What a nanobody needs to hold a small helical domain

The target is a cyanobacterial protein domain from the methylated-DNA-[protein]-cysteine S-methyltransferase family, whose best-known members repair alkylated DNA. The binder is a nanobody, a single antibody domain that reaches its target mainly through three loops, CDR1, CDR2 and CDR3. Everything below is computed, not measured: a structure prediction model's view of the interface, rather than a laboratory assay, settles each comparison, so whether any of these designs really binds is unknown.

Target sequence: MAKSAAFARIKSQVLTLTYSIPVGRVSTYRSLGEHLDVMPRHVAYILTTLKEEEKADLPWYRVVSDNGAVSAPNPVKAKAQMELLAAEGVAIGPQKTILNFAAIFVAAPDLASGIPPQKRSHPAPELSD

Starting nanobody sequence: QVQLQESGGGLVQAGGSLRLSCAASGGTSLIIRLAWFRQAPGKAREFAAGIRIVSGSTDYEDSVKGRFTISRDNAKNTMYLQMNSLKPEDTAVYYCAALDVTNFGSSWDPSSFAYWGKGTQVTVSS

Structure prediction before any mutation:
């Protein structure tokens, strides 16, 4: 477990980013994680361990796995997430994947959260190496 | 800054009704809950009614359940408290309060609410 103060700061930032995702739109654990310089699984841990009272305050269900997969490890939680997304007009197809993912995805840097990226971008020459 | 302004308080006979309004302005995009708290003379400020912005779910203090209804007009950033069947013990200053996402985790504890209105007096005569 990381230091308590650092975890609290990261949790606050994950919640703020998540709250910034508009209705009918989604982001991913990876996009939030990259923006905050933390592992996607730490973002998932924060959002999947919220108490029921806490879930009522946040659109936790608008954060999905890569390519729009609803990959919660518990079938009950996956069903709840899909139902909440469907109520916002998000179409989910076979294998629990969002059908129009590219059209509704918002990357973390594009959210109106007030949270800047937490690490330096790789220089463009890295791609030419 | 979030700014909250209550209106609609006043004097009312027992058994009567009153509707409070709370207009929210400023940087409200990160507000996750709105609530009414009340403070009777000589008593601590206590939770009366609250609404969660995302889910729309509501909570009420037991003594007001069935008599008070909290609602919100998203388009106007305005919260309302409809108070019916008023009793003398409902006499208090009523405060509008807002909790932002950085104070996430408290239930309806007034110490967790960052933004407060100035309050509006409700007086219920017997």
């Amino acid at each position: 477990m990381a230091k308590s103060a650092a975890f609290a700061r990261i949790k606050s930032q994950v919640l703020t980013l998540t709250y910034s995702i508009p209705v009918g739109r989604v982001s991913t654990y990876r996009s939030l994680g990259e923006h905050l310089d933390v592992m996607p699984r730490h973002v998932a841990y924060i959002l999947t361990t919220l108490k029921e009272e806490e879930k009522a305050d946040l659109p936790w269900y608008r954060v999905v796995s890569d390519n729009g997969a609803v990959s919660a490890p518990n079938p009950v939680k996956a069903k709840a997430q899909m139902e909440l997304l469907a109520a916002e007009g998000v179409a989910i197809g076979p294998q629990k994947t969002i059908l129009n993912f590219a059209a509704i995805f918002v990357a973390a840097p594009d959210l109106a959260s007030g949270i800047p990226p937490q690490k330096r971008s790789h220089p463009a020459p890295e791609l030419s190496d | 800054q979030v700014q909250l302004q209550e209106s609609g308080g006043g004097l009312v006979q027992a058994g009567g009704s009153l509707r409070l309004s709370c207009a929210a302005s400023g940087g409200t995009s990160l507000i996750i809950r709105l609530a009414w708290f009340r403070q009777a003379p000589g008593k601590a400020r206590e939770f009366a009614a609250g609404i969660r912005i995302v889910s729309g779910s509501t909570d009420y203090e037991d003594s007001v359940k069935g008599r008070f209804t909290i609602s919100r007009d998203n388009a106007k950033n305005t919260m309302y408290l409809q108070m019916n069947s008023l009793k003398p013990e409902d006499t208090a200053v009523y405060y509008c309060a807002a909790l932002d996402v950085t104070n996430f985790g408290s239930s309806w504890d007034p110490s967790s609410f960052a933004y407060w209105g100035k309050g509006t007096q409700v007086t219920v005569s017997s």

Residues are numbered sequentially along each chain, not by an antibody scheme. The modelled site on the target combines helical residues, among them Ser12, Leu15, Thr16, Tyr19, Glu53, Glu54, Ala56 and Asp57, with the loop residues Leu58 and Pro59. It therefore offers greasy patches beside a strongly acidic one. In the starting design, binder residues Arg33 (CDR1) and Arg52 (CDR2) both form salt bridges with target Asp57, while Leu30, Ile32, Val54, Val101 and Phe104 supply most of the nonpolar contact. Each design below changes the baseline, meaning the best design so far.

1. Does a longer aliphatic side chain suit the middle of CDR2? The change is V54L. Val54 touches the target's Tyr19, Asp57, Leu58 and Pro59. The design outperforms the baseline in silico, so Leu54 is carried forward. Leu54 keeps Asp57, Leu58 and Pro59 but gives up Tyr19. A likely reason is that the larger nonpolar side chain fills the space beside Leu58 and Pro59 better.

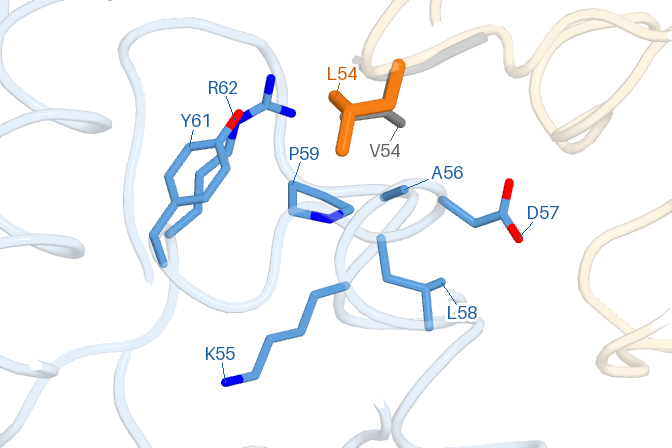
V54L, with the old side chain in gray, the new one in orange and target residues, including Asp57, Leu58 and Pro59, in blue. Here and below, any dashes link polar atoms that lie close in one sampled model; the description keeps to bonds found in a majority of the models.

2. What happens when one branched aliphatic residue in CDR1 is swapped for its isomer? The change is I31L. Ile31 holds the target's Tyr19 through a hydrogen bond from its own backbone. The design comes out level with the baseline in the prediction, and Ile31 stays. Leu31 makes the same backbone hydrogen bond, which probably explains the tie, since the side chain isn't what makes that contact.

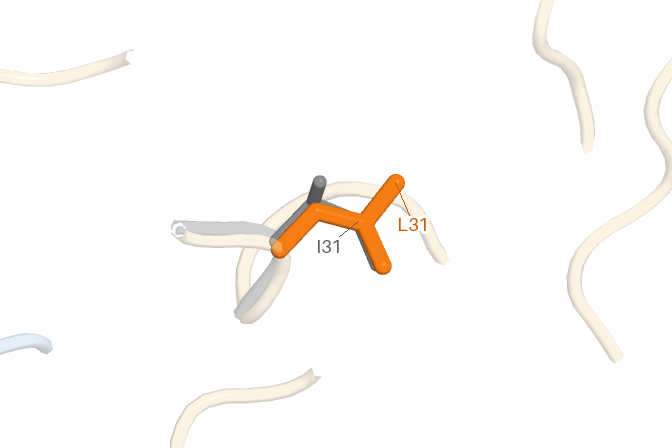
I31L in CDR1, where no target residue lies close enough to be drawn.

3. How much nonpolar bulk do CDR1 and CDR2 need? This design combines I32A + L54A + T102V. Ile32 rests against the target's Tyr19 and Asp57, Leu54 covers Asp57, Leu58 and Pro59, and Thr102 in CDR3 lightly meets Ser12 and Thr16. The result is a large predicted loss, and the baseline stands. The model no longer places the binder with confidence, so there are no new contacts to read. The two alanines remove much of the nonpolar surface, a plausible cause, but the three changes can't be separated.

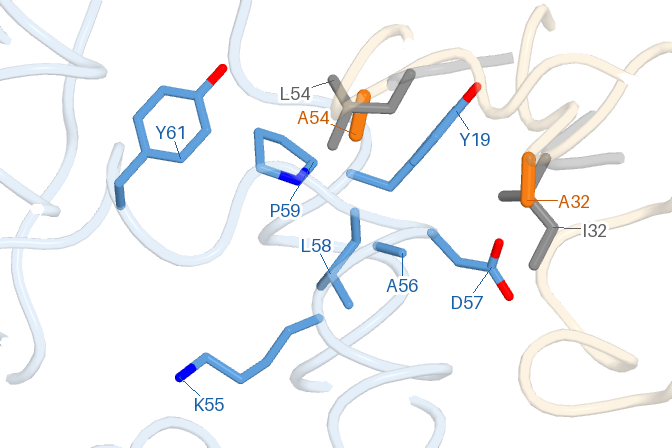
I32A and L54A, near target residues Tyr19, Asp57, Leu58 and Pro59.

4. Can an acidic residue in CDR3 find a partner on the target? The change is S106D. Ser106 makes only slight contact with the target's Glu53. The design ranks about even with the baseline, which is kept. Asp106 does gain a salt bridge to the target's Lys51. It also brings negative charge close to Glu53, and that repulsion may offset the benefit.

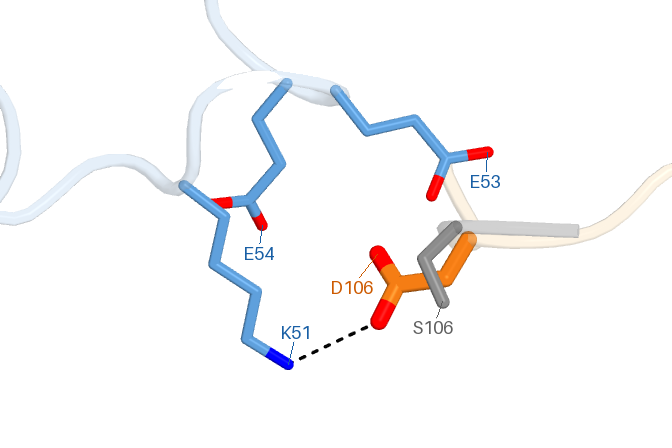
S106D, with target residues Lys51, Glu53 and Glu54.

5. Can the charged contacts be rebuilt with different side chains? This design combines R33K + R52Y + V101Y. Arg33 and Arg52 both pair with the target's Asp57, and Val101 in CDR3 sits against Leu15, Thr16 and Tyr19. The design ranks far worse than the baseline and is set aside. Its pose is too uncertain to show what the new residues touch. R33K keeps a positive charge while R52Y removes one, so weaker pairing with Asp57 may contribute, although the bulkier Tyr101 could matter just as much.

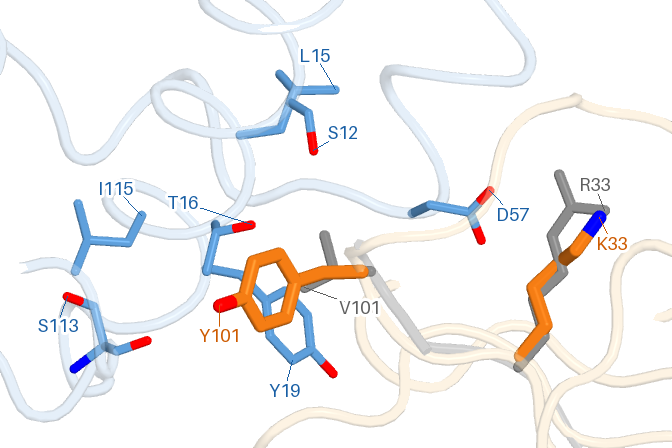
R33K and V101Y, laid onto the earlier design's pose, near target residues Leu15, Thr16, Tyr19 and Asp57.

6. If leucine works at position 54, what would a large aromatic do? The change is L54W. Leu54 contacts the target's Asp57, Leu58 and Pro59. The design is predicted to destabilize the complex strongly, so Leu54 remains. Trp54 actually reaches more of the target, adding Ala56 and Tyr61 to the three residues already covered. More contact doesn't mean a better fit here, and the side chain is probably too bulky for this spot.

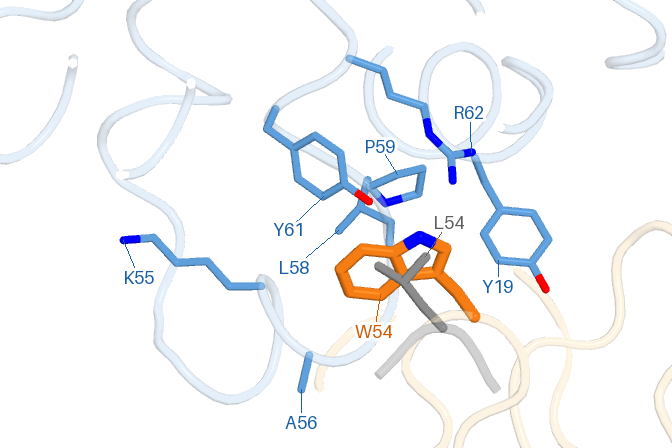
L54W, with target residues Ala56, Leu58, Pro59 and Tyr61.

7. Does CDR1 need its arginine, or would a nonpolar residue of moderate size serve? The change is R33L. Arg33 lies against the target's Asp57 and forms a salt bridge with it. The design underperforms in silico, and Arg33 is retained. Leu33 only grazes Asp57. Nearby contacts fade too: Ile32 leaves Asp57, Arg52 leaves Ala56, and Ser55 loses its hydrogen bond to the backbone of Ala56. The likely reason is simple, as leucine can't answer the aspartate's negative charge.

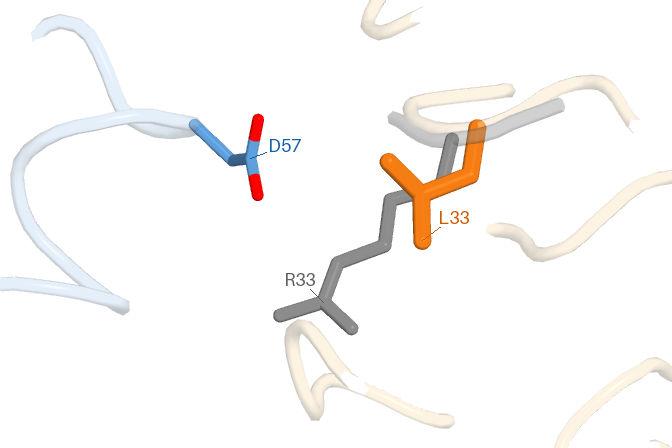
R33L, facing target residue Asp57.

8. Would hydroxyl groups and a reshaped CDR1 add useful contacts? This design combines L30Y + I32L + F104Y. Leu30 touches the target's Thr16, Ile32 meets Tyr19 and Asp57, and Phe104 in CDR3 covers Leu15, Glu54, Asp57 and Leu58. The design falls far behind the baseline in the prediction and goes no further. Tyr30 gains Tyr19, Ser113 and hydrogen bonds to the backbone of Ala112, Ser113 and Gly114. Leu32 trades Asp57 for Leu58, while Tyr104 bonds to Asp57 but loses Leu15 and Leu58. The loss of nonpolar contact at 104 may outweigh the new hydrogen bonds, though no single change can be blamed.

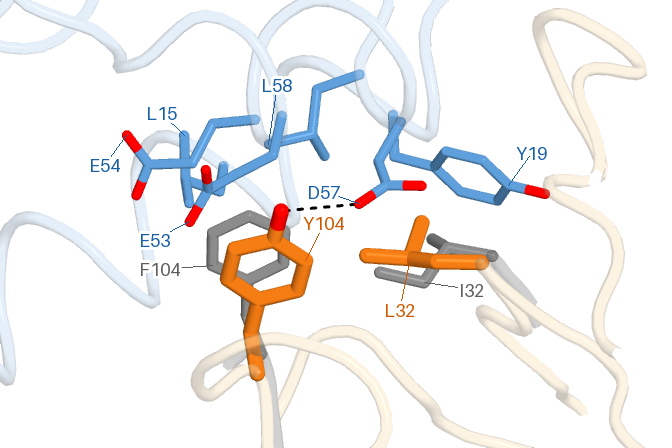
I32L and F104Y, near target residues Leu15, Tyr19, Asp57 and Leu58.

9. Is the valine in CDR3 essential, or can a small polar residue stand in? The change is V101S. Val101 contacts the target's Leu15, Thr16 and Tyr19. The outcome is essentially unchanged, and the baseline keeps Val101. Ser101 makes only light contact with Thr16, but the surroundings shift. Phe104 picks up Thr16 and Tyr19, and Gly105 makes a backbone hydrogen bond to Asp57, while Arg33, Arg52 and Leu54 lose packing against Asp57. These gains and losses may roughly cancel.

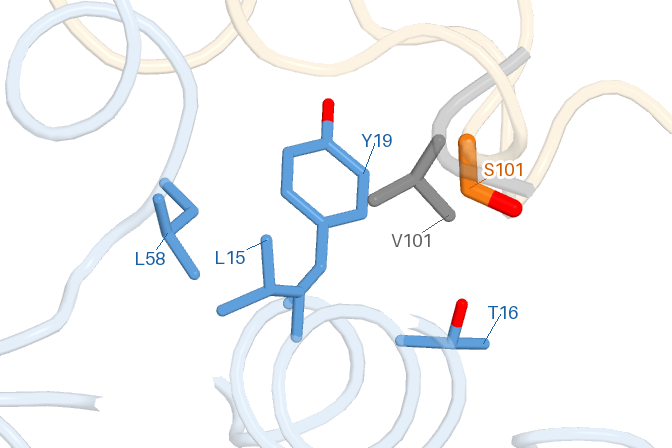
V101S, with target residues Leu15, Thr16 and Tyr19.

10. Could a larger side chain turn a glancing CDR3 contact into a firm one? The change is T102Y. Thr102 lightly meets the target's Ser12 and Thr16. The design comes out behind in the prediction, so Thr102 stays. Tyr102 does settle against Thr16, but its contact with Ser12 is gone. The added bulk may fit poorly here.

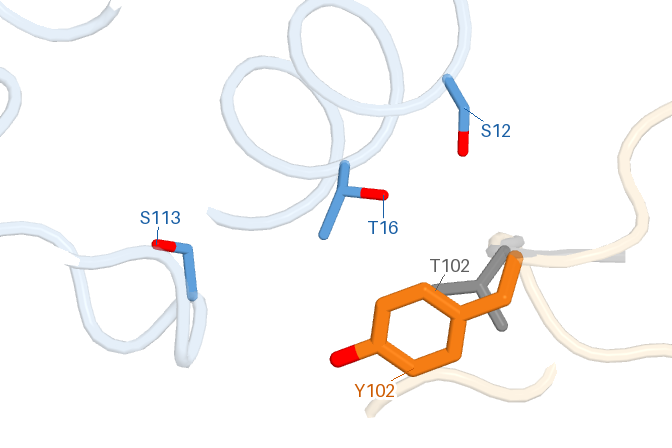
T102Y, with target residues Ser12, Thr16 and Ser113.

11. What if two CDR1 side chains are stripped away and CDR2 gains a negative charge? This design combines L30G + R33G + S55E. Leu30 touches the target's Thr16, Arg33 pairs with Asp57, and Ser55 hydrogen-bonds to the backbone of Ala56. There is a large predicted loss, and none of the three is adopted. The model offers no dependable pose. Losing a positive charge and adding a negative one beside an acidic patch is a reasonable suspect, but the individual effects stay hidden.

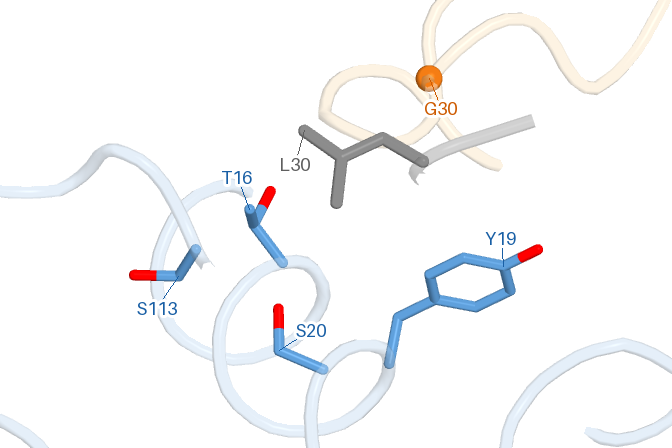
L30G, near target residues Thr16, Tyr19 and Ser113.

12. How does the interface respond to glycine and proline in its loops? This design combines L30G + L54P + V101P. Leu30 touches the target's Thr16, Leu54 covers Asp57, Leu58 and Pro59, and Val101 meets Leu15, Thr16 and Tyr19. The design ranks far below the baseline, which is unchanged. No trustworthy contacts emerge. Three nonpolar side chains are cut back or replaced at once, which could account for the drop without showing which one matters most.

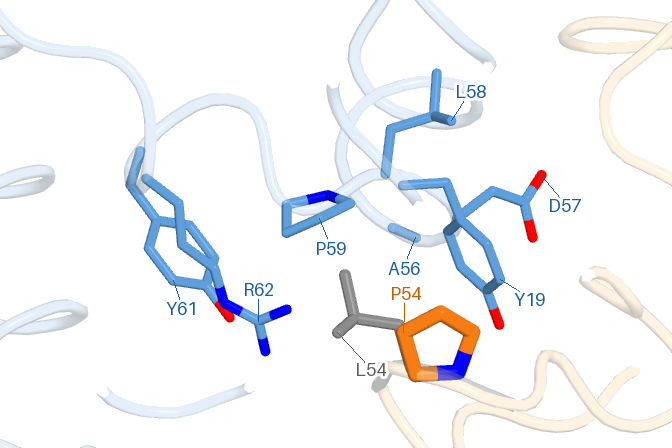
L54P, laid onto the earlier design's pose, near target residues Asp57, Leu58 and Pro59.

13. Can a residue that doesn't steadily touch the target still matter? The change is G105S in CDR3. Gly105 has no lasting contact with the target. The design is a predicted gain, and Ser105 joins the baseline. Ser105 makes no steady contact either, and Ile32 even loses its packing against Asp57. The contacts don't explain this result. Serine usually makes a loop less flexible than glycine does, which may help.

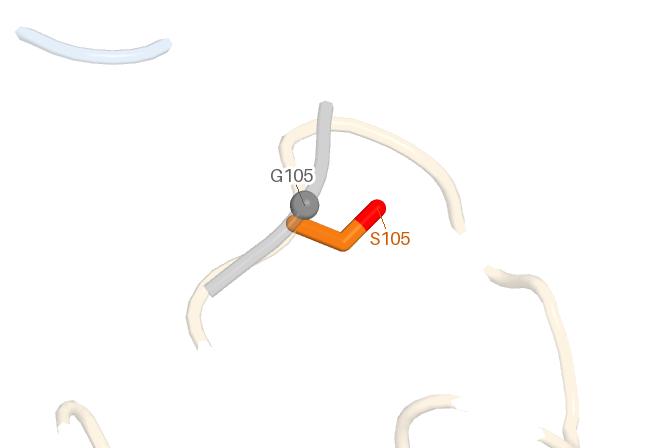
G105S in CDR3, where no target residue lies close enough to be drawn.

14. What do three small, conservative changes do together? This design combines S55T + S106T + A114S. Ser55 hydrogen-bonds to the backbone of the target's Ala56, Ser106 rests against Glu53, and Ala114 makes no steady contact. The design ranks better than the baseline, so all three changes are carried forward. Thr55 now meets Ala56 only lightly, Thr106 covers both Glu53 and Glu54, and Ser114 still touches nothing steadily. Ile32 regains Asp57. The extra methyl group on Thr106 may help it span the two glutamates, but the gain belongs to the trio.

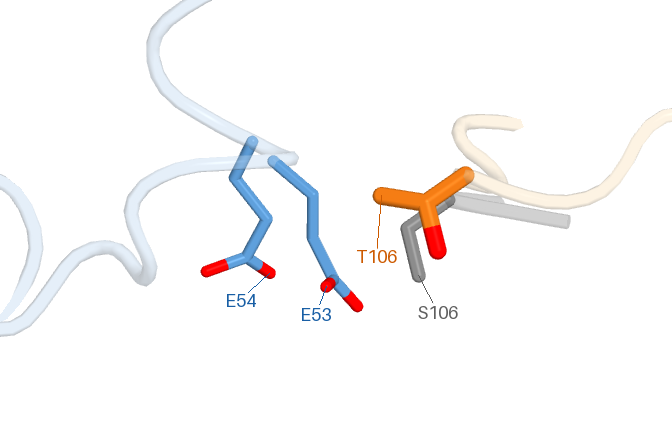
S106T, with target residues Glu53 and Glu54.

15. Would a flat aromatic smaller than tryptophan suit position 54? The change is L54F. Leu54 contacts the target's Asp57, Leu58 and Pro59. The design is predicted to weaken the complex, and Leu54 holds its place. Phe54 keeps those contacts and adds Tyr61, while Thr55 gains a hydrogen bond to the backbone of Ala56. As with tryptophan, extra contacts don't compensate, which suggests that aromatic bulk is poorly suited to this position.

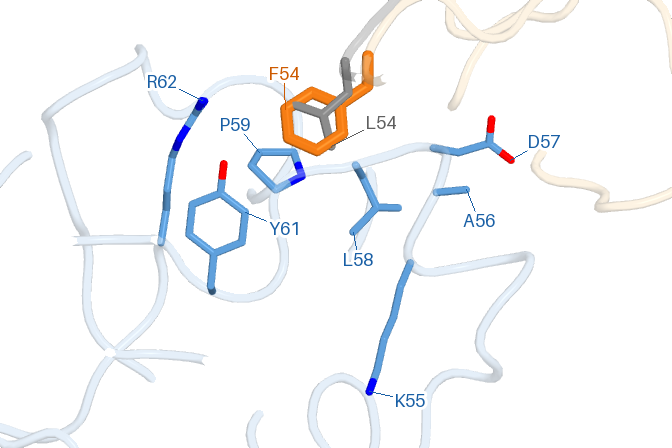
L54F, with target residues Asp57, Leu58, Pro59 and Tyr61.

The overall best is therefore the design carrying V54L + S55T + G105S + S106T + A114S, which ranks far better than the start in the prediction.

Final nanobody sequence: QVQLQESGGGLVQAGGSLRLSCAASGGTSLIIRLAWFRQAPGKAREFAAGIRILTGSTDYEDSVKGRFTISRDNAKNTMYLQMNSLKPEDTAVYYCAALDVTNFSTSWDPSSFSYWGKGTQVTVSS

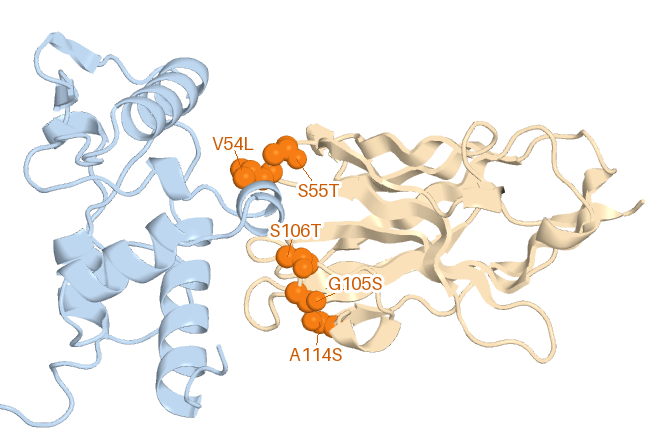
The whole final complex, with the target in pale blue, the binder in pale orange and the side chains that differ from the start as orange spheres.

What does this target want from a binder? The predictions favor positive charge facing its Asp57. Arg33 is the clearer case, because replacing it with leucine alone costs plainly; Arg52 makes the same pairing but was changed only alongside other residues. Beside Leu58 and Pro59, position 54 favors a mid-sized aliphatic side chain: leucine outranks valine, and both phenylalanine and tryptophan do worse.

Leu30, Ile32 and Phe104 supply nonpolar contact around Thr16, Tyr19, Leu15 and Leu58. Keeping them looks prudent, though they were altered only in combinations. Val101 tolerates serine, so its contacts seem less critical. Position 102 favors threonine over tyrosine, and Ile31 matters mainly for its backbone hydrogen bond.

Near Glu53 and Glu54, threonine at 106 belongs to a favorable trio, while aspartate there brings no net gain. Serine at 105 helps for reasons the contacts don't reveal. The predictions advise against losing Arg33's charge, forcing aromatics into position 54, or judging a change by how many new contacts it makes.